# An antibody Fv against acetolactate synthase

The target is acetolactate synthase from Xanthocytophaga, possibly a single domain of it (residues unprefixed): METQHTFSLIYARKPGILIRVALVLERRGYTIESMNTSPYDSNPDFWEMMLTTEGDPAKLEQVTRQLAKLIDVFAVQVLREVYC

The starting Fv (heavy chain H:, light chain L:, each numbered sequentially): VH: EVQLVQSGAEVKKPGESLKISCKGSGYRFALYFLGWVRQMPGKGLEWMGIIYPLISQTRYSPSFQGQVTISADKSISTAYLQWSSLKASDTAMYYCARVTYPGRSYAIDIWGQGTMVTVSS VL: DIQMTQSPSTLSASVGDRVTITCRASQSISKHLAWYQQRPGKAPKLLIYKASILQSGVPSRFSGSGSGTEFTLTISSLQPDDFATYYCQHFVIRSSWTTFGQGTKVEIK

Computed backbone of the complex, before any changes:
């Protein structure tokens, strides 16, 4: 059963980061419902990405691990799970 | 209910080893940062370091690098703080702390009850 | 590194008083600041996150304000349970560690 998962990523804004994030999700069958990115604070090197996705909860730890291992990603948090 | 439950108080002598624990329940333990905070008697809060249990990634504040070991066993939802050789100056209250991202800002939303460690001759 | 400096270090007040505690950051931290209360002999608890948002279950007499480098915690009418030590805190995201202020002890006059 697929459920909604919201991820928060704190990352350095480098070429290719958005594509790499999307690949992690798509390879695990997670559908991106929304992606919002904006500066995190007054330091221009740090950005926040909010991802709302739908996918198999059995894969949540694997997806989160792969996101956390991406170069230039400093932090990943899973904020809330909502079942569909 | 989300809880962090720490191991009991310890009385030790200088030079002894010690490992204290923090068990999380009521949430997906591996997916949240967990930190350790020292409070020496009559003093303020000092950050020691953090672990992301999912990938066993640790980071220490500079004052504690090489002084303690932070670890976790995600299969039993438990984090650890460990000394190989205690000193009298390690006498303090130790808290574990769950770090979360409420309102798009990091904060400690759940604290353990604390573990008092006393190191004396 | 970011330093957090609280003032005053100790404050004497009576029940019913309006109390204001200040926290200053050595660099701009936007609104990424939290406040904690620690009653004697107890673990700290979260009061306010993101400078001004009350944690669930925290009485409305507590409020926070500020952005950038200067932040305040206000207790509009001090109650007996509010005699405690208060800490501000900023999480240093790049290194995944936090910086606490030195604390402000609120004592009965």
């Amino acid at each position: 059963m697929e459920t909604q998962h919201t991820f928060s990523l704190i990352y350095a804004r480098k070429p290719g980061i958005l594509i790499r994030v999307a690949l992690v999700l798509e390879r695990r069958g997670y559908t991106i419902e929304s992606m919002n990115t904006s500066p995190y604070d007054s330091n221009p090197d740090f950005w926040e990405m909010m991802l709302t996705t739908e996918g198999d909860p059995a894969k949540l730890e694997q997806v989160t691990r792969q996101l956390a291992k991406l170069i230039d990603v400093f932090a990943v948090q899973v904020l809330r799970e909502v079942y569909c | 209910e989300v809880q962090l439950v720490q191991s009991g108080a310890e009385v030790k002598k200088p030079g002894e080893s010690l490992k204290i624990s923090c068990k999380g329940s009521g949430y997906r333990f591996a997916l949240y940062f967990l930190g350790w905070v020292r409070q020496m008697p009559g003093k303020g809060l000092e950050w020691m370091g953090i672990i992301y249990p999912l990938i066993s990634q640790t980071r220490y504040s500079p004052s504690f690098q090489g002084q303690v070991t932070i670890s976790a066993d995600k299969s039993i939802s438990t984090a650890y703080l460990q000394w190989s050789s205690l000193k009298a100056s390690d006498t303090a209250m130790y808290y574990c702390a769950r770090v979360t991202y409420p309102g798009r800002s990091y904060a400690i939303d759940i604290w353990g009850q604390g573990t008092m460690v006393t190191v004396s001759s | 590194d970011i330093q957090m400096t609280q003032s005053p270090s100790t404050l004497s007040a009576s029940v019913g008083d309006r109390v204001t505690i200040t926290c200053r950051a050595s660099q701009s931290i936007s609104k990424h600041l939290a406040w904690y209360q620690q009653r004697p002999g107890k673990a700290p608890k979260l009061l306010i996150y993101k400078a001004s948002i009350l944690q669930s279950g925290v009485p409305s007499r507590f409020s926070g304000s500020g952005s950038g480098t200067e932040f305040t915690l206000t207790i509009s009418s001090l109650q007996p349970d509010d005699f405690a030590t208060y800490y501000c805190q900023h999480f240093v995201i790049r290194s995944s560690w936090t910086t606490f202020g030195q604390g402000t002890k609120v004592e009965i006059k």

All structures and binding changes here are computer predictions, not laboratory measurements.

## The heavy-chain loops and their neighbours

Q: What happens when the starting design, our initial parent, takes H:p.Arg28Gly, H:p.Tyr52Trp and H:p.Tyr101Thr?

A: The trio is predicted to weaken binding greatly. In the parent, H:Arg28 forms a salt bridge with target Glu81, H:Tyr52 touches Ala68 and hydrogen-bonds to the Val76 backbone, and H:Tyr101 lies against Ser8, Tyr40, Glu48, Gln77 and Leu79. The variant has no reliable pose, and no single swap can be blamed.

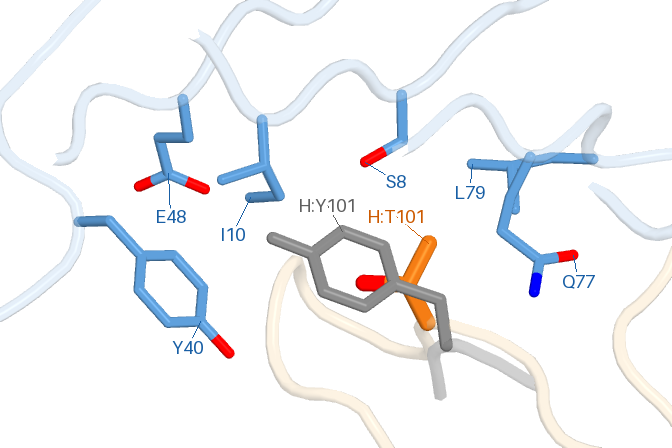
H:p.Tyr101Thr near Ser8, Glu48 and Gln77, with the old side chain gray, the new one orange and target residues blue. Throughout, dashed lines are the polar contacts of just the one model drawn; a bond that most other predictions lack is treated as absent in the text.

Q: What about H:p.Phe33Ile, in CDR-H1?

A: It is expected to hurt. H:Phe33 rests on Ala75 in a target strand, and with isoleucine the model cannot place the antibody confidently. A flat ring probably covers that small residue better than a shorter, branched chain does.

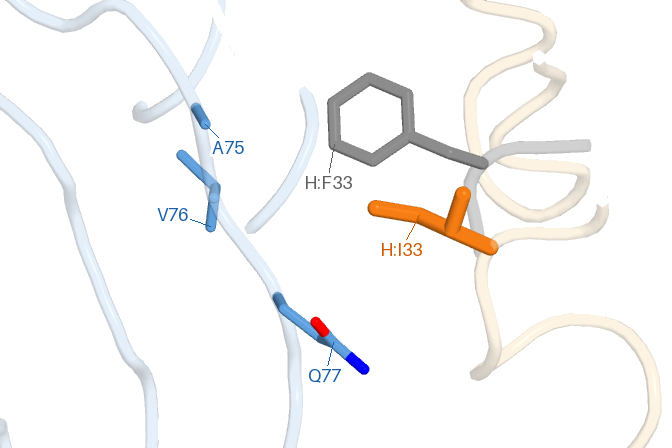
H:p.Phe33Ile beside target Ala75, Val76 and Gln77.

Q: How do H:p.Arg28Phe, H:p.Ile55Phe and L:p.Arg94Tyr fare together?

A: They are predicted to be very harmful. Aromatic rings replace the partners of target Glu81, Arg65 and Phe46, respectively, and the docking becomes uncertain. Added bulk or lost charge could be responsible, but this step cannot separate them.

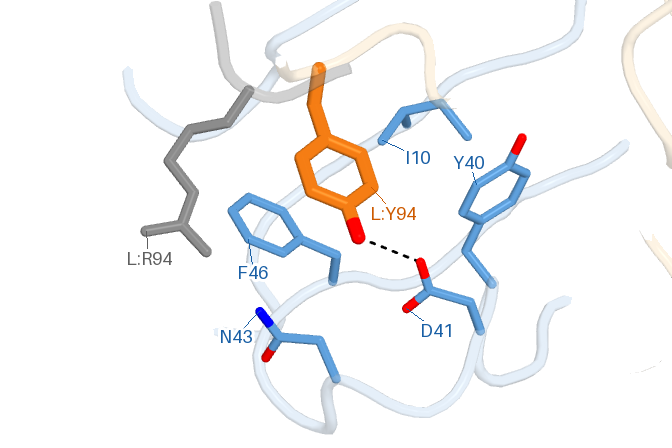
L:p.Arg94Tyr near target Tyr40, Asp41 and Phe46.

Q: What does H:p.Leu54Gly do in CDR-H2?

A: This swap is predicted to weaken binding sharply. H:Leu54 nestles against Glu61, Thr64 and Arg65 on a target helix, and glycine yields no dependable complex. Even charged residues offer nonpolar stems, which leucine presumably covers. Glycine removes that cover and may loosen the loop.

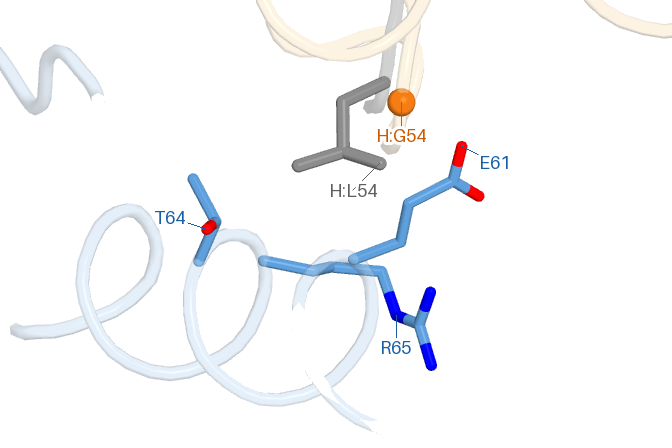
H:p.Leu54Gly facing target Glu61, Thr64 and Arg65.

## CDR-H3 and the target's strands

Q: Suppose we pair H:p.Tyr101Phe with L:p.His32Lys?

A: The pair is predicted to be harmless, though no improvement. H:Phe101 keeps Ser8, Gln77 and Leu79 but loses Tyr40 and Glu48, including tyrosine's hydrogen bond to the latter. L:Lys32 still touches Tyr40, without histidine's bond to its backbone or contact with Asp41. H:Ile55 also leaves Arg65. These links appear dispensable here, and the parent stays.

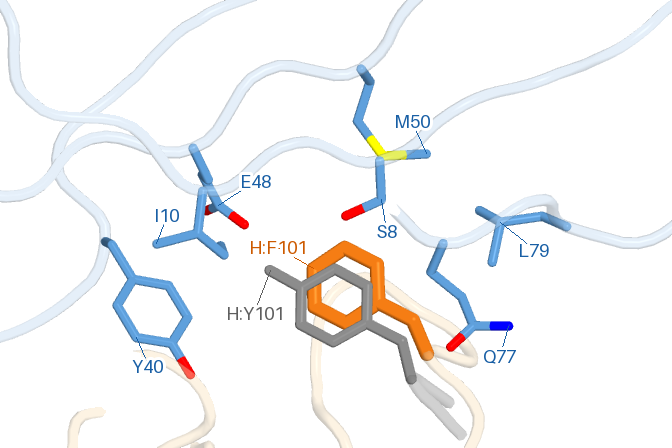
H:p.Tyr101Phe among target Ser8, Glu48, Gln77 and Leu79.

Q: What follows from H:p.Arg104Pro?

A: Binding is predicted to weaken. H:Arg104 lies across Glu48 and Met50 and forms a salt bridge with the glutamate, whereas the proline variant's placement is unresolved. Proline has neither the reach nor the charge, and it constrains the backbone; any of these could matter.

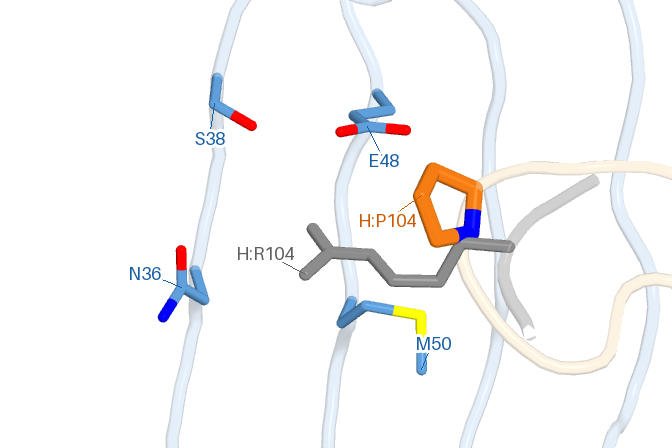
H:p.Arg104Pro near target Ser38, Glu48 and Met50.

Q: And H:p.Tyr101Met by itself?

A: It is expected to make little difference. Methionine trades the ring's broad contacts and hydrogen bond for packing on Ser8 and Ile10. Elsewhere, H:Ile55 reaches Lys69 and framework H:Lys74 forms a salt bridge with Glu61. A flexible hydrophobic chain seems an adequate substitute, but tyrosine is retained.

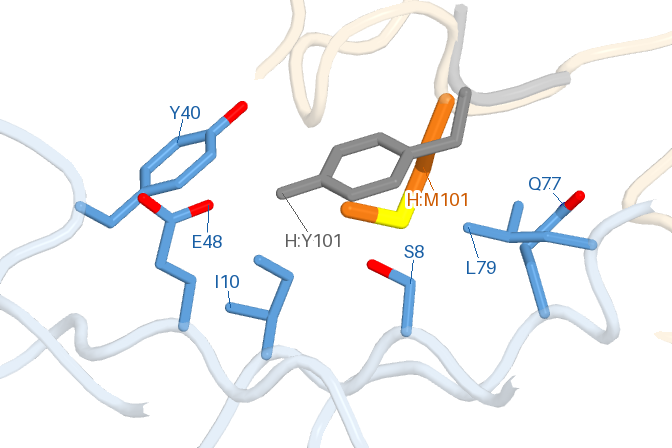
H:p.Tyr101Met near target Ser8, Ile10 and Glu48.

## The light-chain loops and CDR-H2

Q: What comes of L:p.Val92Asp, in CDR-L3?

A: It is predicted to strengthen binding, and this variant becomes the parent. Neither residue steadily touches the target. L:Ile93 leaves Ile10, while the H:Ile55–Lys69 contact and H:Lys74–Glu61 salt bridge appear. Both also arose in the previous step without benefit, so the contacts leave this gain unexplained.

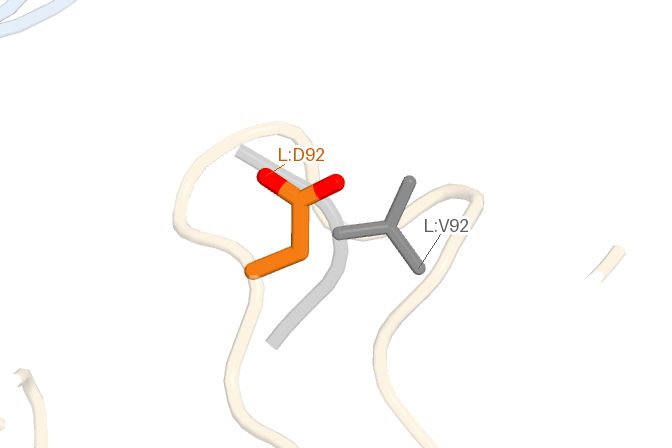
L:p.Val92Asp, with no target residue near enough to draw.

Q: Where do H:p.Gln57Glu and H:p.Arg59Val take us?

A: Together they are expected to hurt. H:Gln57 only grazes Phe74, while H:Arg59 hydrogen-bonds to that residue's backbone; the variant finds no convincing fit. Valine's side chain cannot donate such a bond, though the new negative charge may also contribute.

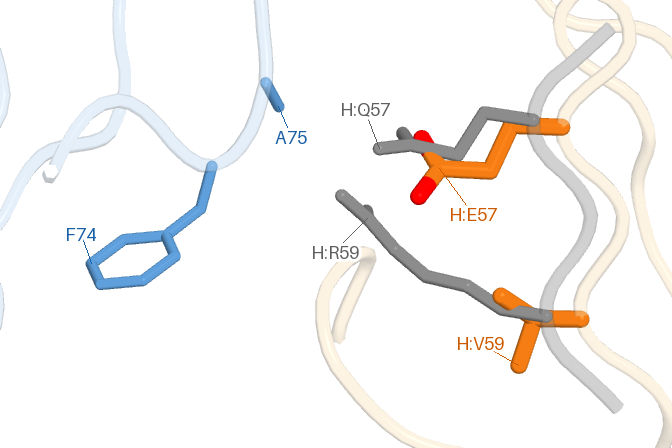
H:p.Arg59Val and H:p.Gln57Glu beside target Phe74 and Ala75.

Q: Does L:p.Ser30Asp, in CDR-L1, change anything?

A: The swap is predicted to be neutral. Serine has no stable contact in this parent, whereas aspartate touches Asp41, and L:Arg94 picks up Phe74. Bringing like charges together may offset the added packing. The swap is set aside.

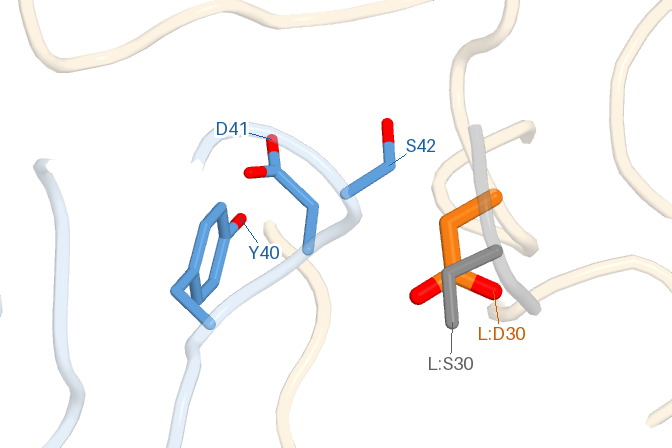
L:p.Ser30Asp by target Tyr40, Asp41 and Ser42.

Q: What is the effect of H:p.Arg59Trp with L:p.Arg94Gln?

A: They are predicted to weaken binding severely. In the parent, H:Arg59 bonds to the Phe74 backbone, and L:Arg94 forms a salt bridge with Asp41 while leaning on Phe46. The variant cannot be docked with confidence. Losing long, positive side chains is a plausible cause, but neither swap is isolated.

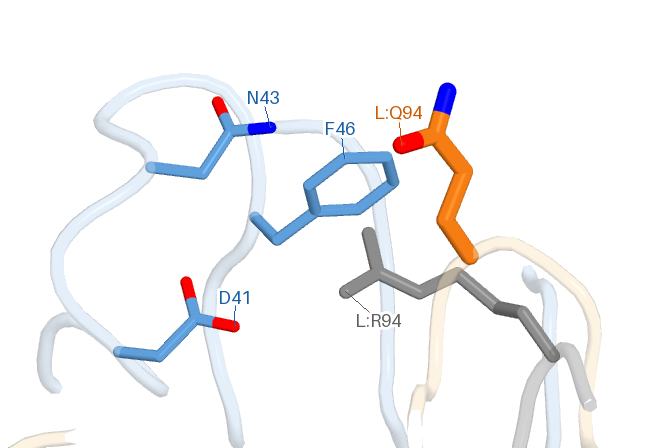
L:p.Arg94Gln, laid onto the parent's pose, near target Asp41, Asn43 and Phe46.

Q: What if L:p.Ser30Asp comes with L:p.Ile93Val?

A: This combination is expected to help, and both swaps are carried forward. L:Asp30 again meets Asp41. Where L:Ile93 touched Ala75, the smaller valine sits against Ile10 and Tyr40, and H:Thr100 gains a hydrogen bond to Gln77. Since aspartate alone changed little, valine probably supplies a better hydrophobic fit, although it may need its partner.

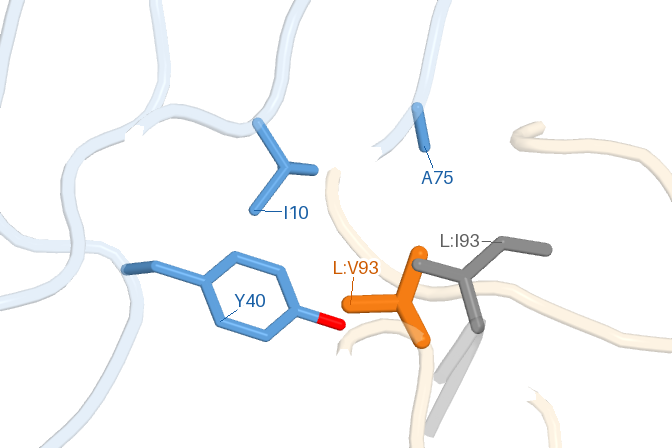
L:p.Ile93Val among target Ile10, Tyr40 and Ala75.

## The heavy chain along strand and helix

Q: How does the parent respond to H:p.Tyr52Arg, H:p.Val99Tyr and H:p.Arg104Pro?

A: The set is predicted to be harmful. H:Arg52 loses tyrosine's bond to the Val76 backbone, and H:Pro104 merely brushes Tyr40 and Glu48, with no salt bridge. H:Tyr99 skims Gln77 just as valine did, and H:Thr100 loses its bond to that glutamine. Several polar links vanish together, so blame is hard to assign.

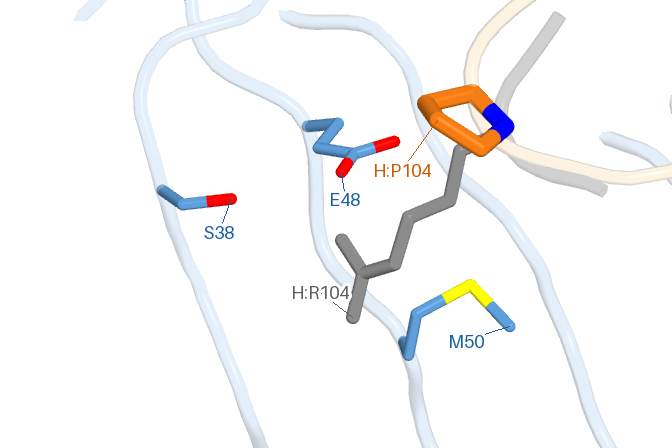
H:p.Arg104Pro beside target Ser38, Glu48 and Met50.

Q: And H:p.Tyr52Arg alone?

A: This too is predicted to weaken binding. Arginine makes only glancing contact with Ala68, Phe74, Ala75 and Val76, and the Val76 and H:Thr100–Gln77 hydrogen bonds are again absent. Tyrosine's rigid ring likely positions its hydroxyl on this largely nonpolar patch in a way a flexible, charged chain cannot.

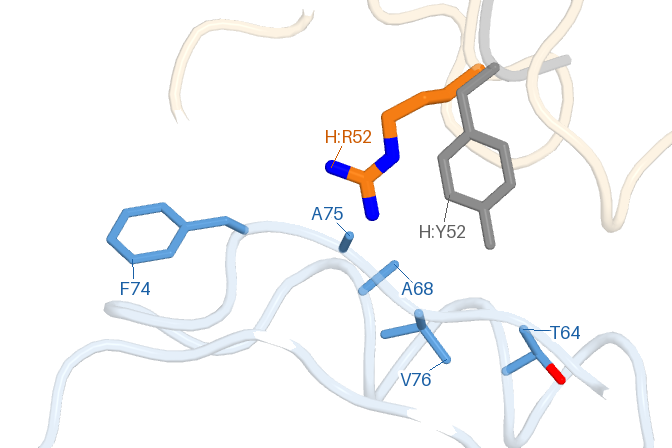
H:p.Tyr52Arg near target Ala68, Phe74, Ala75 and Val76.

Q: What happens with H:p.Leu54Lys and H:p.Val99Leu?

A: They are expected to hurt badly. H:Leu54 covers Glu61, Thr64 and Arg65, whereas H:Val99 hardly reaches Gln77; no trustworthy arrangement emerges after the swaps. Lysine beside Arg65 is the likelier problem, given the earlier sensitivity of this position, but H:Leu99 cannot be cleared.

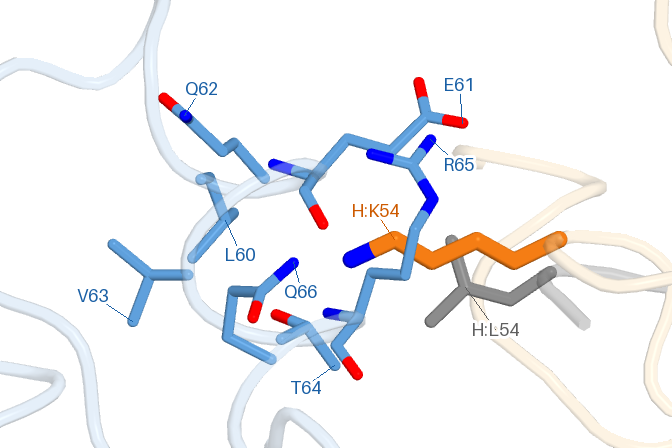
H:p.Leu54Lys, laid onto the parent's pose, along target Glu61, Thr64 and Arg65.

## The rim of the interface

Q: What does L:p.Ser96Lys bring to CDR-L3?

A: It is predicted to be helpful, and joins the parent. Serine makes no lasting contact, but lysine hydrogen-bonds to the Phe74 backbone, probably because its length brings an amino group within reach of the carbonyl. H:Tyr52 regains Ala68, while L:Arg94 gives up its salt bridge with Asp41.

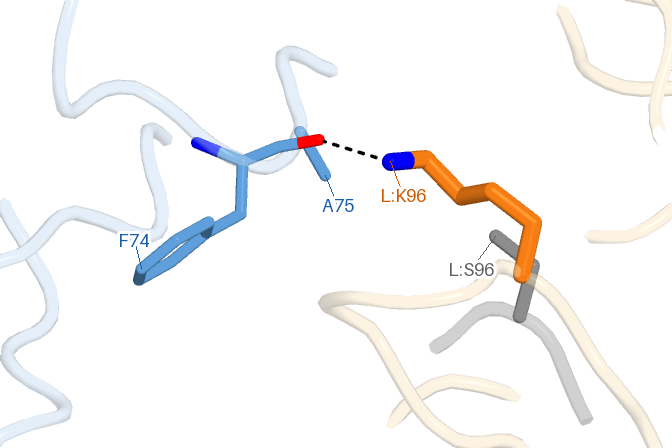
L:p.Ser96Lys next to target Phe74 and Ala75.

Q: How do H:p.Arg28Thr, H:p.Pro102Leu and H:p.Gly103Ala play out?

A: They are predicted to strengthen binding, and all are kept. H:Thr28 abandons arginine's contact with Leu60 and salt bridge with Glu81; the other positions have no steady contact before or after. New hydrogen bonds join H:Arg104 to the Pro39 backbone and L:His32 to Asp41. Meanwhile, H:Leu31 leaves Leu60, H:Tyr101 leaves Ile10, and H:Tyr32 loses a bond to the Val78 backbone. CDR-H3 may be reshaped, but no individual swap earns the credit.

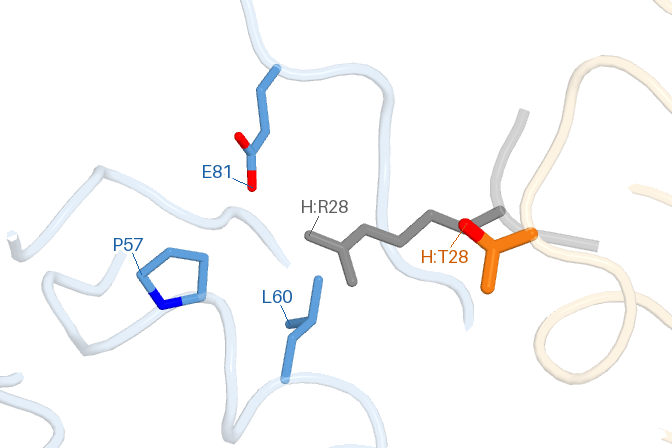
H:p.Arg28Thr near target Pro57, Leu60 and Glu81.

## What the target wants from a binder

That step gives the best design overall, confidently placed and predicted to bind far more strongly than the start. It carries H:p.Arg28Thr, H:p.Pro102Leu, H:p.Gly103Ala, L:p.Ser30Asp, L:p.Val92Asp, L:p.Ile93Val and L:p.Ser96Lys.

Its sequence is: VH: EVQLVQSGAEVKKPGESLKISCKGSGYTFALYFLGWVRQMPGKGLEWMGIIYPLISQTRYSPSFQGQVTISADKSISTAYLQWSSLKASDTAMYYCARVTYLARSYAIDIWGQGTMVTVSS VL: DIQMTQSPSTLSASVGDRVTITCRASQSIDKHLAWYQQRPGKAPKLLIYKASILQSGVPSRFSGSGSGTEFTLTISSLQPDDFATYYCQHFDVRSKWTTFGQGTKVEIK

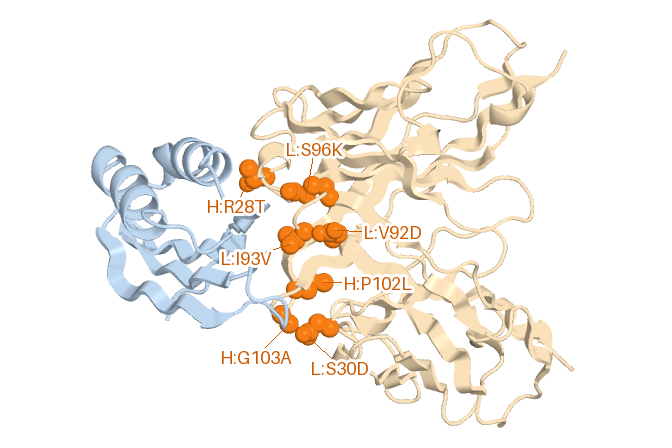
The whole final complex, with the target pale blue, the binder pale orange and side chains that differ from the start as orange spheres.

The predictions favor hydrophobic cover from H:Leu54 on the target helix, an aromatic H:Phe33 over Ala75, and a positive H:Arg104 at Glu48. They also favor donors that reach the strand's backbone: H:Tyr52 at Val76 and L:Lys96 at Phe74. A compact L:Val93, tested alongside L:Asp30, suits Ile10.

There is latitude at H:101, which accepts methionine and, in a paired swap, phenylalanine, and the Glu81 salt bridge appears expendable. Positions without direct contacts, such as L:92, are also worth exploring.

The predictions argue against glycine at H:54, isoleucine at H:33, arginine at H:52 and proline at H:104. Replacing H:Arg59 or L:Arg94 also looks risky, although that evidence comes only from combined swaps.